Minibinder design against 3-isopropylmalate dehydratase small subunit

The target, the small subunit of 3-isopropylmalate dehydratase from Eubacteriales: MVIHNKVFGVYGPNVAAEQIASSTHVTAVTPQGLASACMKDIDARFHEKIKNGSIMVAAQNFGCNSSREWAPRALKFSGVELVIADSFARIFFRNAINIGLPIIECADICGFCRMGDELEADLSKGIIRNITQGTETKGMVLPDFLLDIMTAGGLLNKLKAEMEGK

The starting design, a 77-residue minibinder: MLELVKKLESETKSPVASAFLRRVRDYVMSGEEITEEDLSNLFMDVLLENFYGQIKITPEDYEKFKKAFKILLKYLN

Backbone model:
Amino acid sequence: MVIHNKVFGVYGPNVAAEQIASSTHVTAVTPQGLASACMKDIDARFHEKIKNGSIMVAAQNFGCNSSREWAPRALKFSGVELVIADSFARIFFRNAINIGLPIIECADICGFCRMGDELEADLSKGIIRNITQGTETKGMVLPDFLLDIMTAGGLLNKLKAEMEGK
Amino acid sequence: MLELVKKLESETKSPVASAFLRRVRDYVMSGEEITEEDLSNLFMDVLLENFYGQIKITPEDYEKFKKAFKILLKYLN
């Protein structure tokens, strides 16, 4: 899986799941309801920024204090194609894979790129190229079984299709 | 559900399938009704232990692990 787009935003450490999809702003647990609530507490310009690129960059512990799939769903339904973070909270990482939101852990990703940079990311190889700056770095490689689950849009989608002979 | 999980747990020789089935058993024994989403989360927890270097999962073990999950998923339907 190769994703090629611009960085629409670069965020700091400890962006909590509740800050990404606040229960205050989520009026309905639907694609539209989650997308409309996305990032309202953190970045008033989020919905403007996402029109200019689909790659989100963040520092350490992205998605912390998470138990629900609301945060990764809100990002996906808003049009985020890839989140690259220095690290993810474990529950957010699980939930992102399990709903088909592409993610990569990459040390010091915030020092590697800036908002507006064009990136090419190969999730199977963990290679991230900064086309704008002409540089390259390597993030964590997702094993094939996680990539397969993510590509299918989650575990249930994958395994139910296998049970149907697909 | 509890009877099925215990049976599958006693039959499997796959460490990763056993780890998954143990998590399901503990969940059901807590008295909570288990959903498809709960099963999915428990399965993913075992996979992520492998990803973070906790459990090494071979292709053969992964197929047995998926088989156990599919049996439980069919039971819930």
């Amino acid at each position: 899986m190769v994703i090629h787009n611009k960085v629409f935003g670069v965020y700091g450490p400890n962006v909590a799941a509740e800050q990404i999809a606040s229960s205050t702003h989520v009026t309905a647990v639907t694609p539209q309801g989650l997308a409309s609530a996305c990032m309202k507490d953190i970045d008033a310009r989020f919905h403007e920024k996402i029109k200019n690129g689909s790659i989100m960059v963040a520092a350490q512990n992205f998605g912390c204090n998470s138990s629900r799939e609301w945060a990764p769903r809100a990002l996906k339904f808003s049009g985020v194609e890839l989140v690259i973070a220095d690290s993810f909270a474990r529950i957010f990482f699980r939930n992102a894979i399990n709903i088909g939101l592409p993610i990569i852990e990459c040390a010091d990703i915030c020092g590697f790129c800036r908002m507006g940079d064009e990136l090419e990311a190969d999730l199977s190889k963990g290679i991230i190229r900064n086309i704008t700056q002409g540089t390259e770095t390597k993030g964590m490689v997702l094993p094939d079984f996680l990539l397969d689950i993510m590509t299918a849009g989650g575990l249930l989608n994958k395994l139910k299709a296998e049970m149907e002979g697909k | 559900m509890l009877e099925l999980v215990k049976k599958l747990e006693s039959e499997t020789k796959s460490p990763v399938a056993s780890a998954f089935l143990r998590r399901v058993r503990d969940y059901v024994m807590s008295g909570e009704e288990i959903t498809e989403e709960d099963l999915s989360n428990l399965f993913m927890d075992v996979l992520l232990e492998n990803f973070y270097g906790q459990i090494k999962i071979t292709p053969e073990d992964y197929e047995k692990f998926k088989k156990a999950f599919k049996i439980l998923l069919k039971y819930l339907n």

The site is mostly helical. Target Phe93, Ile97, Phe145, Leu146, Ile149, Leu155, Leu156 and Leu159 form a hydrophobic surface, accompanied by the polar Glu69, Arg94, Asn98, Lys160 and Glu162. The binder covers it with helices 3 and 4. All structures and effects on binding here are computed by a prediction model, not measured. Each variant is built on and compared with the incumbent, the best design so far.

Glu32→Lys ranks about level with the starting design, which stays the incumbent. Neither side chain at this binder loop position keeps in contact with the target, so the reversed charge probably has nothing to act on.

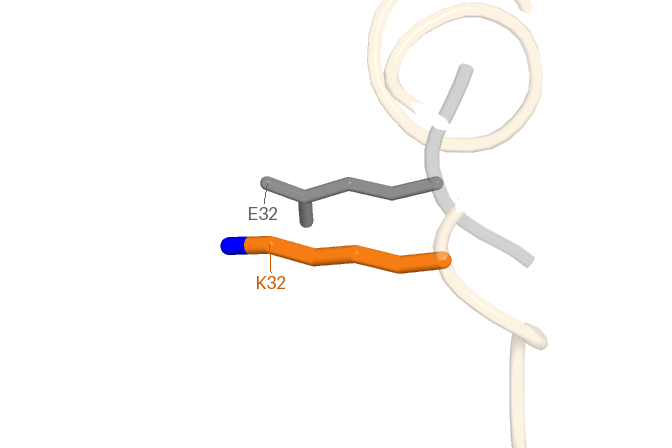
Glu32→Lys, with the old side chain gray and the new one orange; target residues, blue in close-ups, are too distant to appear here. Each close-up shows one of several predicted models, with close polar atoms joined by dashes; the description keeps to bonds found in a majority of the models.

Arg23→Lys + Glu37→Met + Asn41→Leu + Leu42→Lys is expected to enhance affinity and becomes the incumbent. On binder helix 3, Glu37 sits near the like charge of target Glu69, whereas the neutral Met37 packs against that residue. Binder Leu41 keeps the packing of Asn41 on target Arg94 and extends it to Asn98, and binder Phe43 now reaches target Leu159. Binder positions 23 and 42 stay off the interface. Less repulsion and more packing plausibly explain the gain, though no substitution is tested alone.

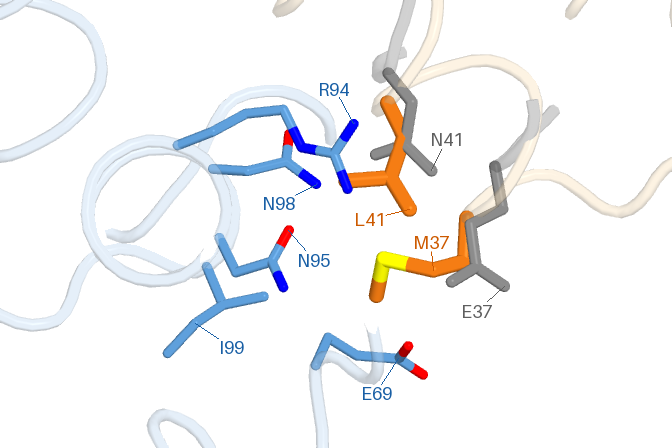
Asn41→Leu and Glu37→Met beside target Glu69, Arg94 and Asn98.

Met37→Gln + Leu41→Asn + Met44→Leu + Gln54→Gly ranks worse and is dropped. Binder Met44, in the middle of helix 3, spans target Arg94, Ile97, Asn98, Ile149 and Leu155; the shorter, branched leucine retains only Arg94 and Asn98. Binder Gln37 merely grazes the target, and Gly54 gives up a faint loop contact with target Arg90. Binder Asn41 hydrogen-bonds to target Arg94 and Asn98, but this apparently cannot offset the lost hydrophobic packing.

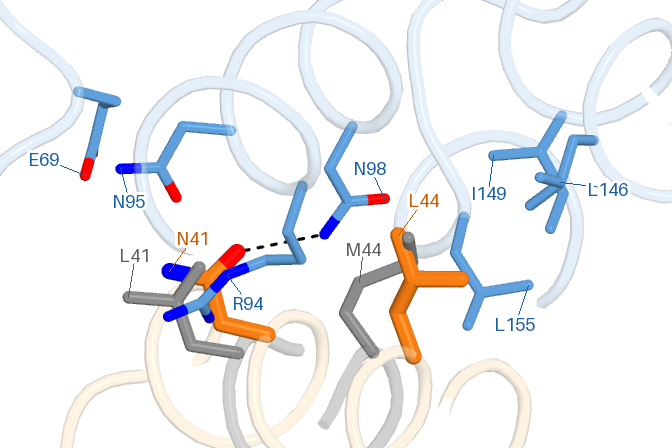
Met44→Leu and Leu41→Asn with target Arg94, Asn98, Ile149 and Leu155.

Leu41→Phe + Asn50→Phe + Tyr52→Met + Lys74→Glu is far inferior by the score. Binder Phe41 adds contacts with target Glu69 and Asn95, but farther along the helix Met52 loses the tyrosine's packing on target Arg90, and binder Phe51 leaves target Phe93 and Met140. Binder Phe50 finds no lasting partner, and position 74 still only brushes target Met163. The larger ring at 41 may shift the helix at the expense of its far end.

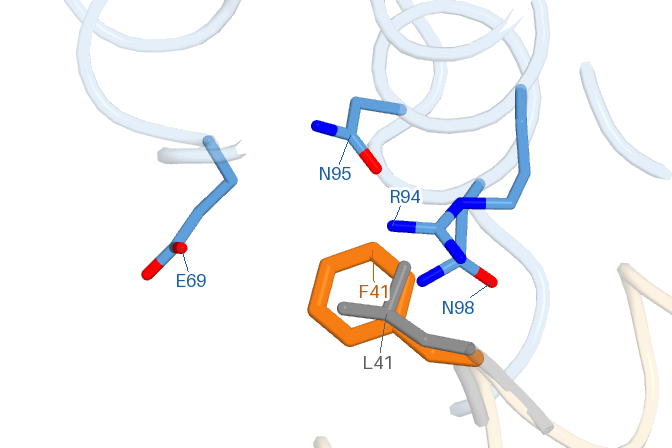
Leu41→Phe among target Glu69, Arg94, Asn95 and Asn98.

Leu48→Pro + Tyr62→Ala + Phe69→Tyr + Leu73→Phe ranks far worse. The variant cannot be placed reliably on the target, so only the old contacts are informative. Binder Leu48 lies on target Phe93, Arg94 and Leu146, and binder Tyr62 on target Phe145, while binder Phe69 and Leu73 together cover target Leu155, Leu156, Leu159 and Lys160. Proline probably distorts helix 3, and helix 4 may tolerate the lost ring, added hydroxyl or extra bulk poorly.

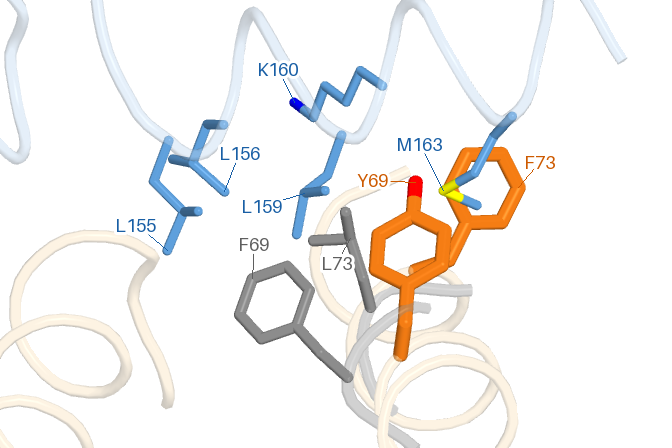
Phe69→Tyr and Leu73→Phe, laid onto the incumbent's pose, with target Leu155, Leu156, Leu159 and Lys160.

Glu36→Asp + Ile57→Leu + Tyr62→Phe + Leu73→Glu is expected to reduce affinity greatly. Binder Asp36 preserves both the packing on target Leu156 and the salt bridge to Lys160. Binder Glu73 also pairs with that lysine but forfeits the leucine's packing, and binder positions 57 and 62 both let go of target Phe145. An extra ion pair seems a poor exchange for nonpolar contact.

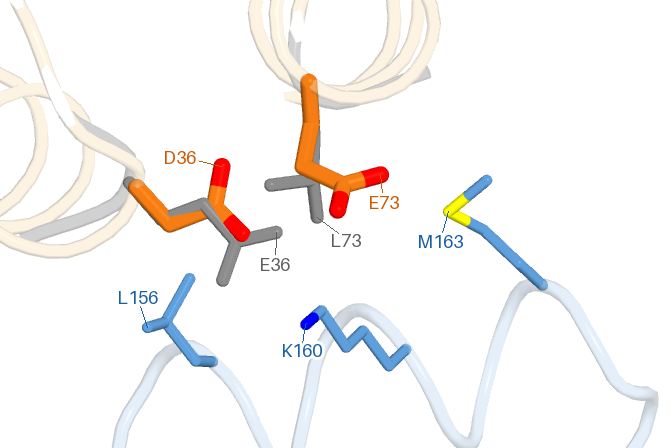
Glu36→Asp and Leu73→Glu near target Leu156, Lys160 and Met163.

With Pro15→Asn + Met37→Glu + Gly53→Ala + Gln54→Gly, the design ranks worse. Binder Glu37 brings a negative charge back beside target Glu69, a likely contributor. The light touch of binder Gln54 on target Arg90 also goes, as does the packing of binder Phe51 on target Leu146. Binder positions 15 and 53 have no stable contact before or after.

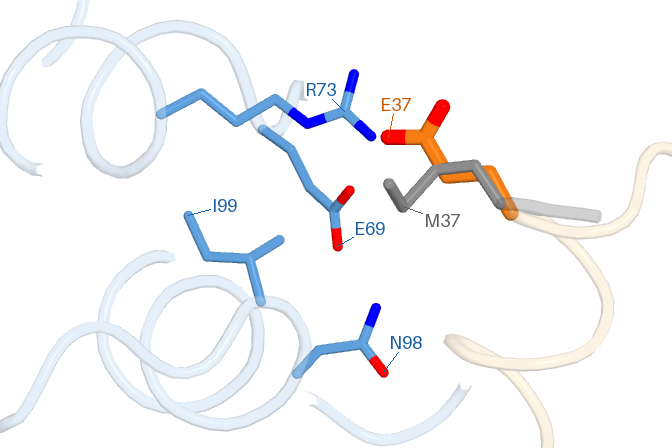
Met37→Glu with target Glu69, Arg73, Asn98 and Ile99.

Leu41→Val + Leu47→Glu + Leu48→Lys + Tyr52→Phe is much inferior by the score, and no dependable binding geometry emerges. In the incumbent, binder Leu47 and Leu48 both rest on target Leu146, with Leu48 also on target Phe93 and Arg94. Burying charges there is probably costly. The substitutions at binder 41 and 52 affect contact residues too and may share the blame.

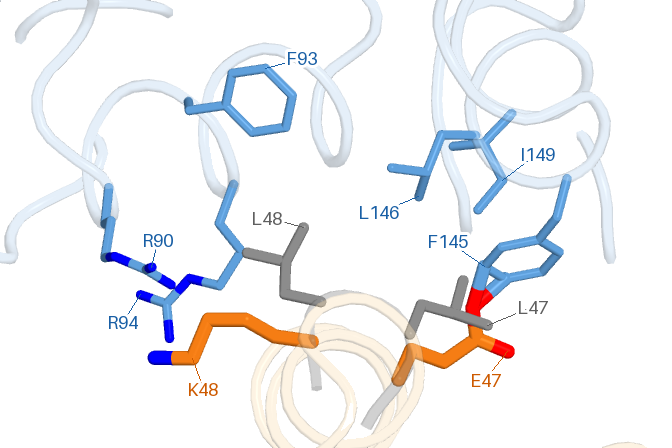
Leu48→Lys and Leu47→Glu with target Phe93, Arg94, Phe145 and Leu146.

Leu41→Phe + Leu48→Val + Phe51→Val + Tyr52→Leu is expected to reduce affinity. Binder Val48 keeps only target Leu146. Binder Val51 keeps only target Pro143, where the phenylalanine also reaches Phe93, Met140 and Leu146. Binder Leu52 loses target Arg90, and binder Phe41 trades target Arg94 and Asn98 for Asn95. Since the new side chains are all nonpolar, the result suggests that size and shape matter as well as hydrophobicity.

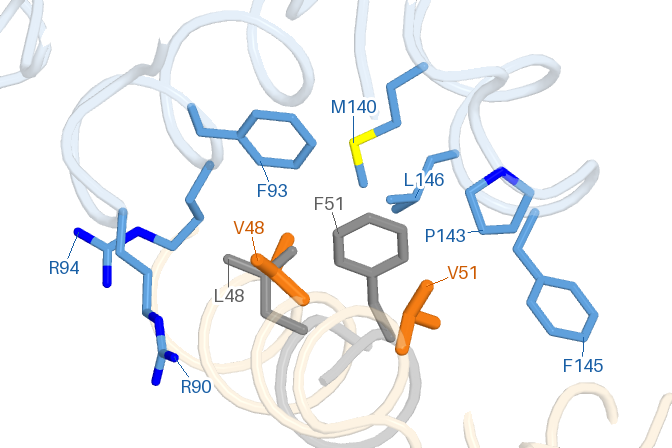
Phe51→Val and Leu48→Val with target Phe93, Met140, Pro143 and Leu146.

Thr12→Ala leaves the ranking essentially unchanged and is not kept. This binder loop position does not engage the target with either side chain.

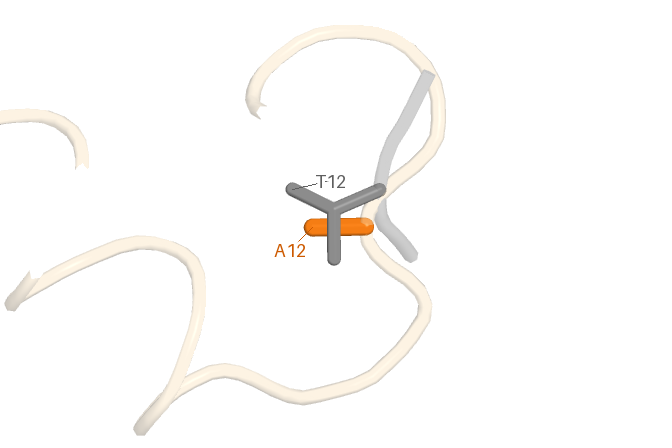
Thr12→Ala, with no target residue near enough to draw.

Gly53→Ala is superior by the score and becomes the incumbent. The contacts do not explain this: neither residue holds a contact with the target, and binder Phe51 even loses target Phe93. Alanine favors helices more than glycine does, so it may steady the end of helix 3. In the earlier variant that included it, the accompanying substitutions presumably masked any benefit.

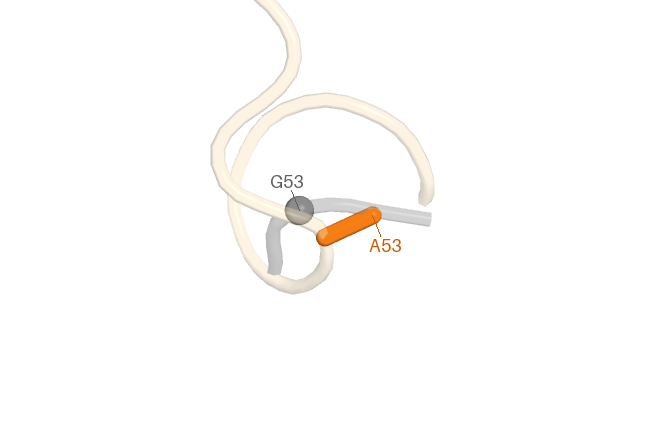
Gly53→Ala, with no target residue in drawing range.

Asp45→Tyr ranks far worse than the new incumbent. On binder helix 3, Asp45 forms a salt bridge with target Arg94, whereas tyrosine only leans against it. Binder Met37, Leu41 and Ile57 also lose their contacts with target Glu69, Arg94 and Phe145, respectively. As this substitution stands alone, it suggests that a compact acid here helps seat the wider interface.

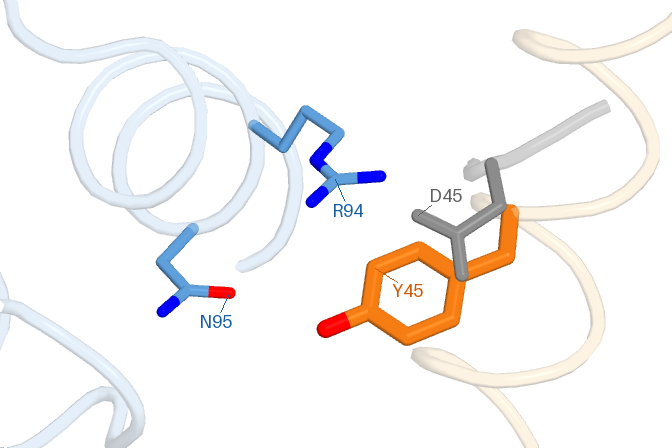
Asp45→Tyr beside target Arg94 and Asn95.

Lys74→Arg is expected to leave affinity about the same, so the incumbent stands. At this position on binder helix 4, arginine packs against target Met163, which lysine only skims, but that peripheral contact appears to count for little.

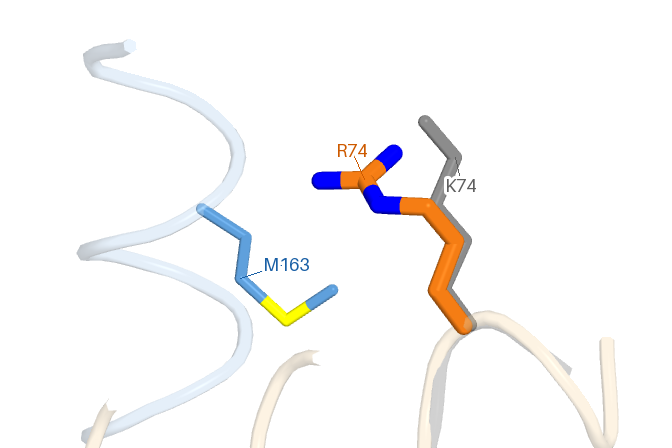
Lys74→Arg beside target Met163.

Phe65→Gln is on a par with the incumbent by the score and is not carried forward. This position on binder helix 4 has no persistent target contact in either form. Binder Phe51 regains target Phe93 without evident benefit.

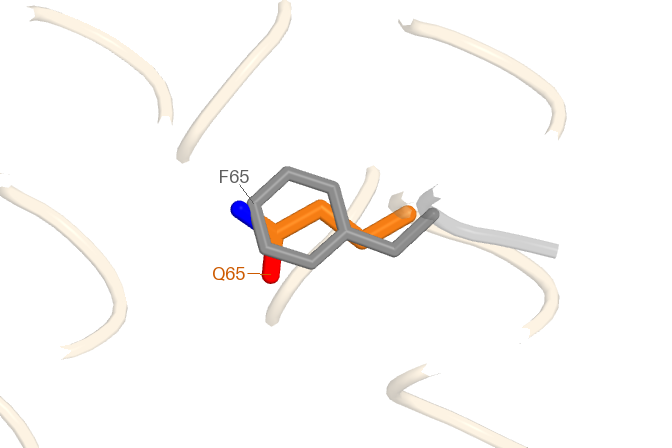
Phe65→Gln, with no target residue close enough to show.

Pro15→Asn + Val28→Leu + Glu32→Lys + Leu39→Met ranks better and takes over as incumbent. None of these binder positions, spread over helix 2, a loop and helix 3, steadily touches the target, and binder Leu73 loses target Lys160, so the contacts offer no explanation. An effect on the binder's own fold is possible. Glu32→Lys makes little difference alone on the starting design, and the other substitutions cannot be separated.

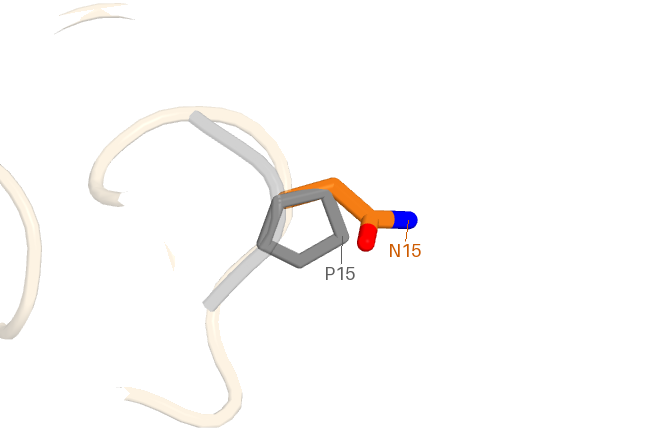
Pro15→Asn, with no target residue close enough to appear.

This variant is the overall best and ranks far better than the start, with a confidently predicted interface. It carries Pro15→Asn + Arg23→Lys + Val28→Leu + Glu32→Lys + Glu37→Met + Leu39→Met + Asn41→Leu + Leu42→Lys + Gly53→Ala.

Its sequence: MLELVKKLESETKSNVASAFLRKVRDYLMSGKEITEMDMSLKFMDVLLENFYAQIKITPEDYEKFKKAFKILLKYLN

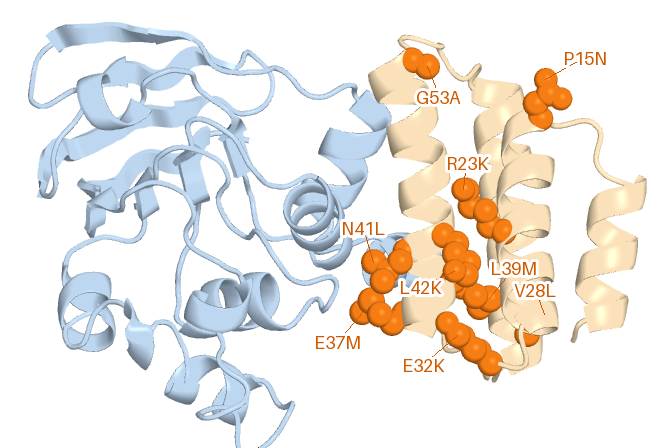
The whole final complex, with the target pale blue, the binder pale orange and side chains that differ from the start as orange spheres.

The predictions favor a broad hydrophobic face on binder helix 3: leucine at 41 against target Arg94 and Asn98, a long, flexible methionine at 44 reaching target Ile97, Ile149 and Leu155, and leucines at 47 and 48 with phenylalanine at 51 around target Leu146. Binder Tyr52 covers target Arg90, binder Ile57 and Tyr62 cover target Phe145, and binder Phe69 and Leu73 cover the patch around target Leu156. Most of this evidence comes from combined substitutions. The clearest single-position preferences are for binder Asp45, paired with target Arg94, and for alanine over glycine at 53. The best design also retains polar links from binder Glu36 to target Lys160, binder Ser40 to target Asn98, and binder Lys66 and Lys70 to target Glu162.

The predictions prefer neutral methionine at binder 37 to an acid facing target Glu69. They disfavor variants with charges at binder 47, 48 or 73, proline within helix 3, shorter side chains at 44, 48 or 51, or aromatic rings at 41 or 45.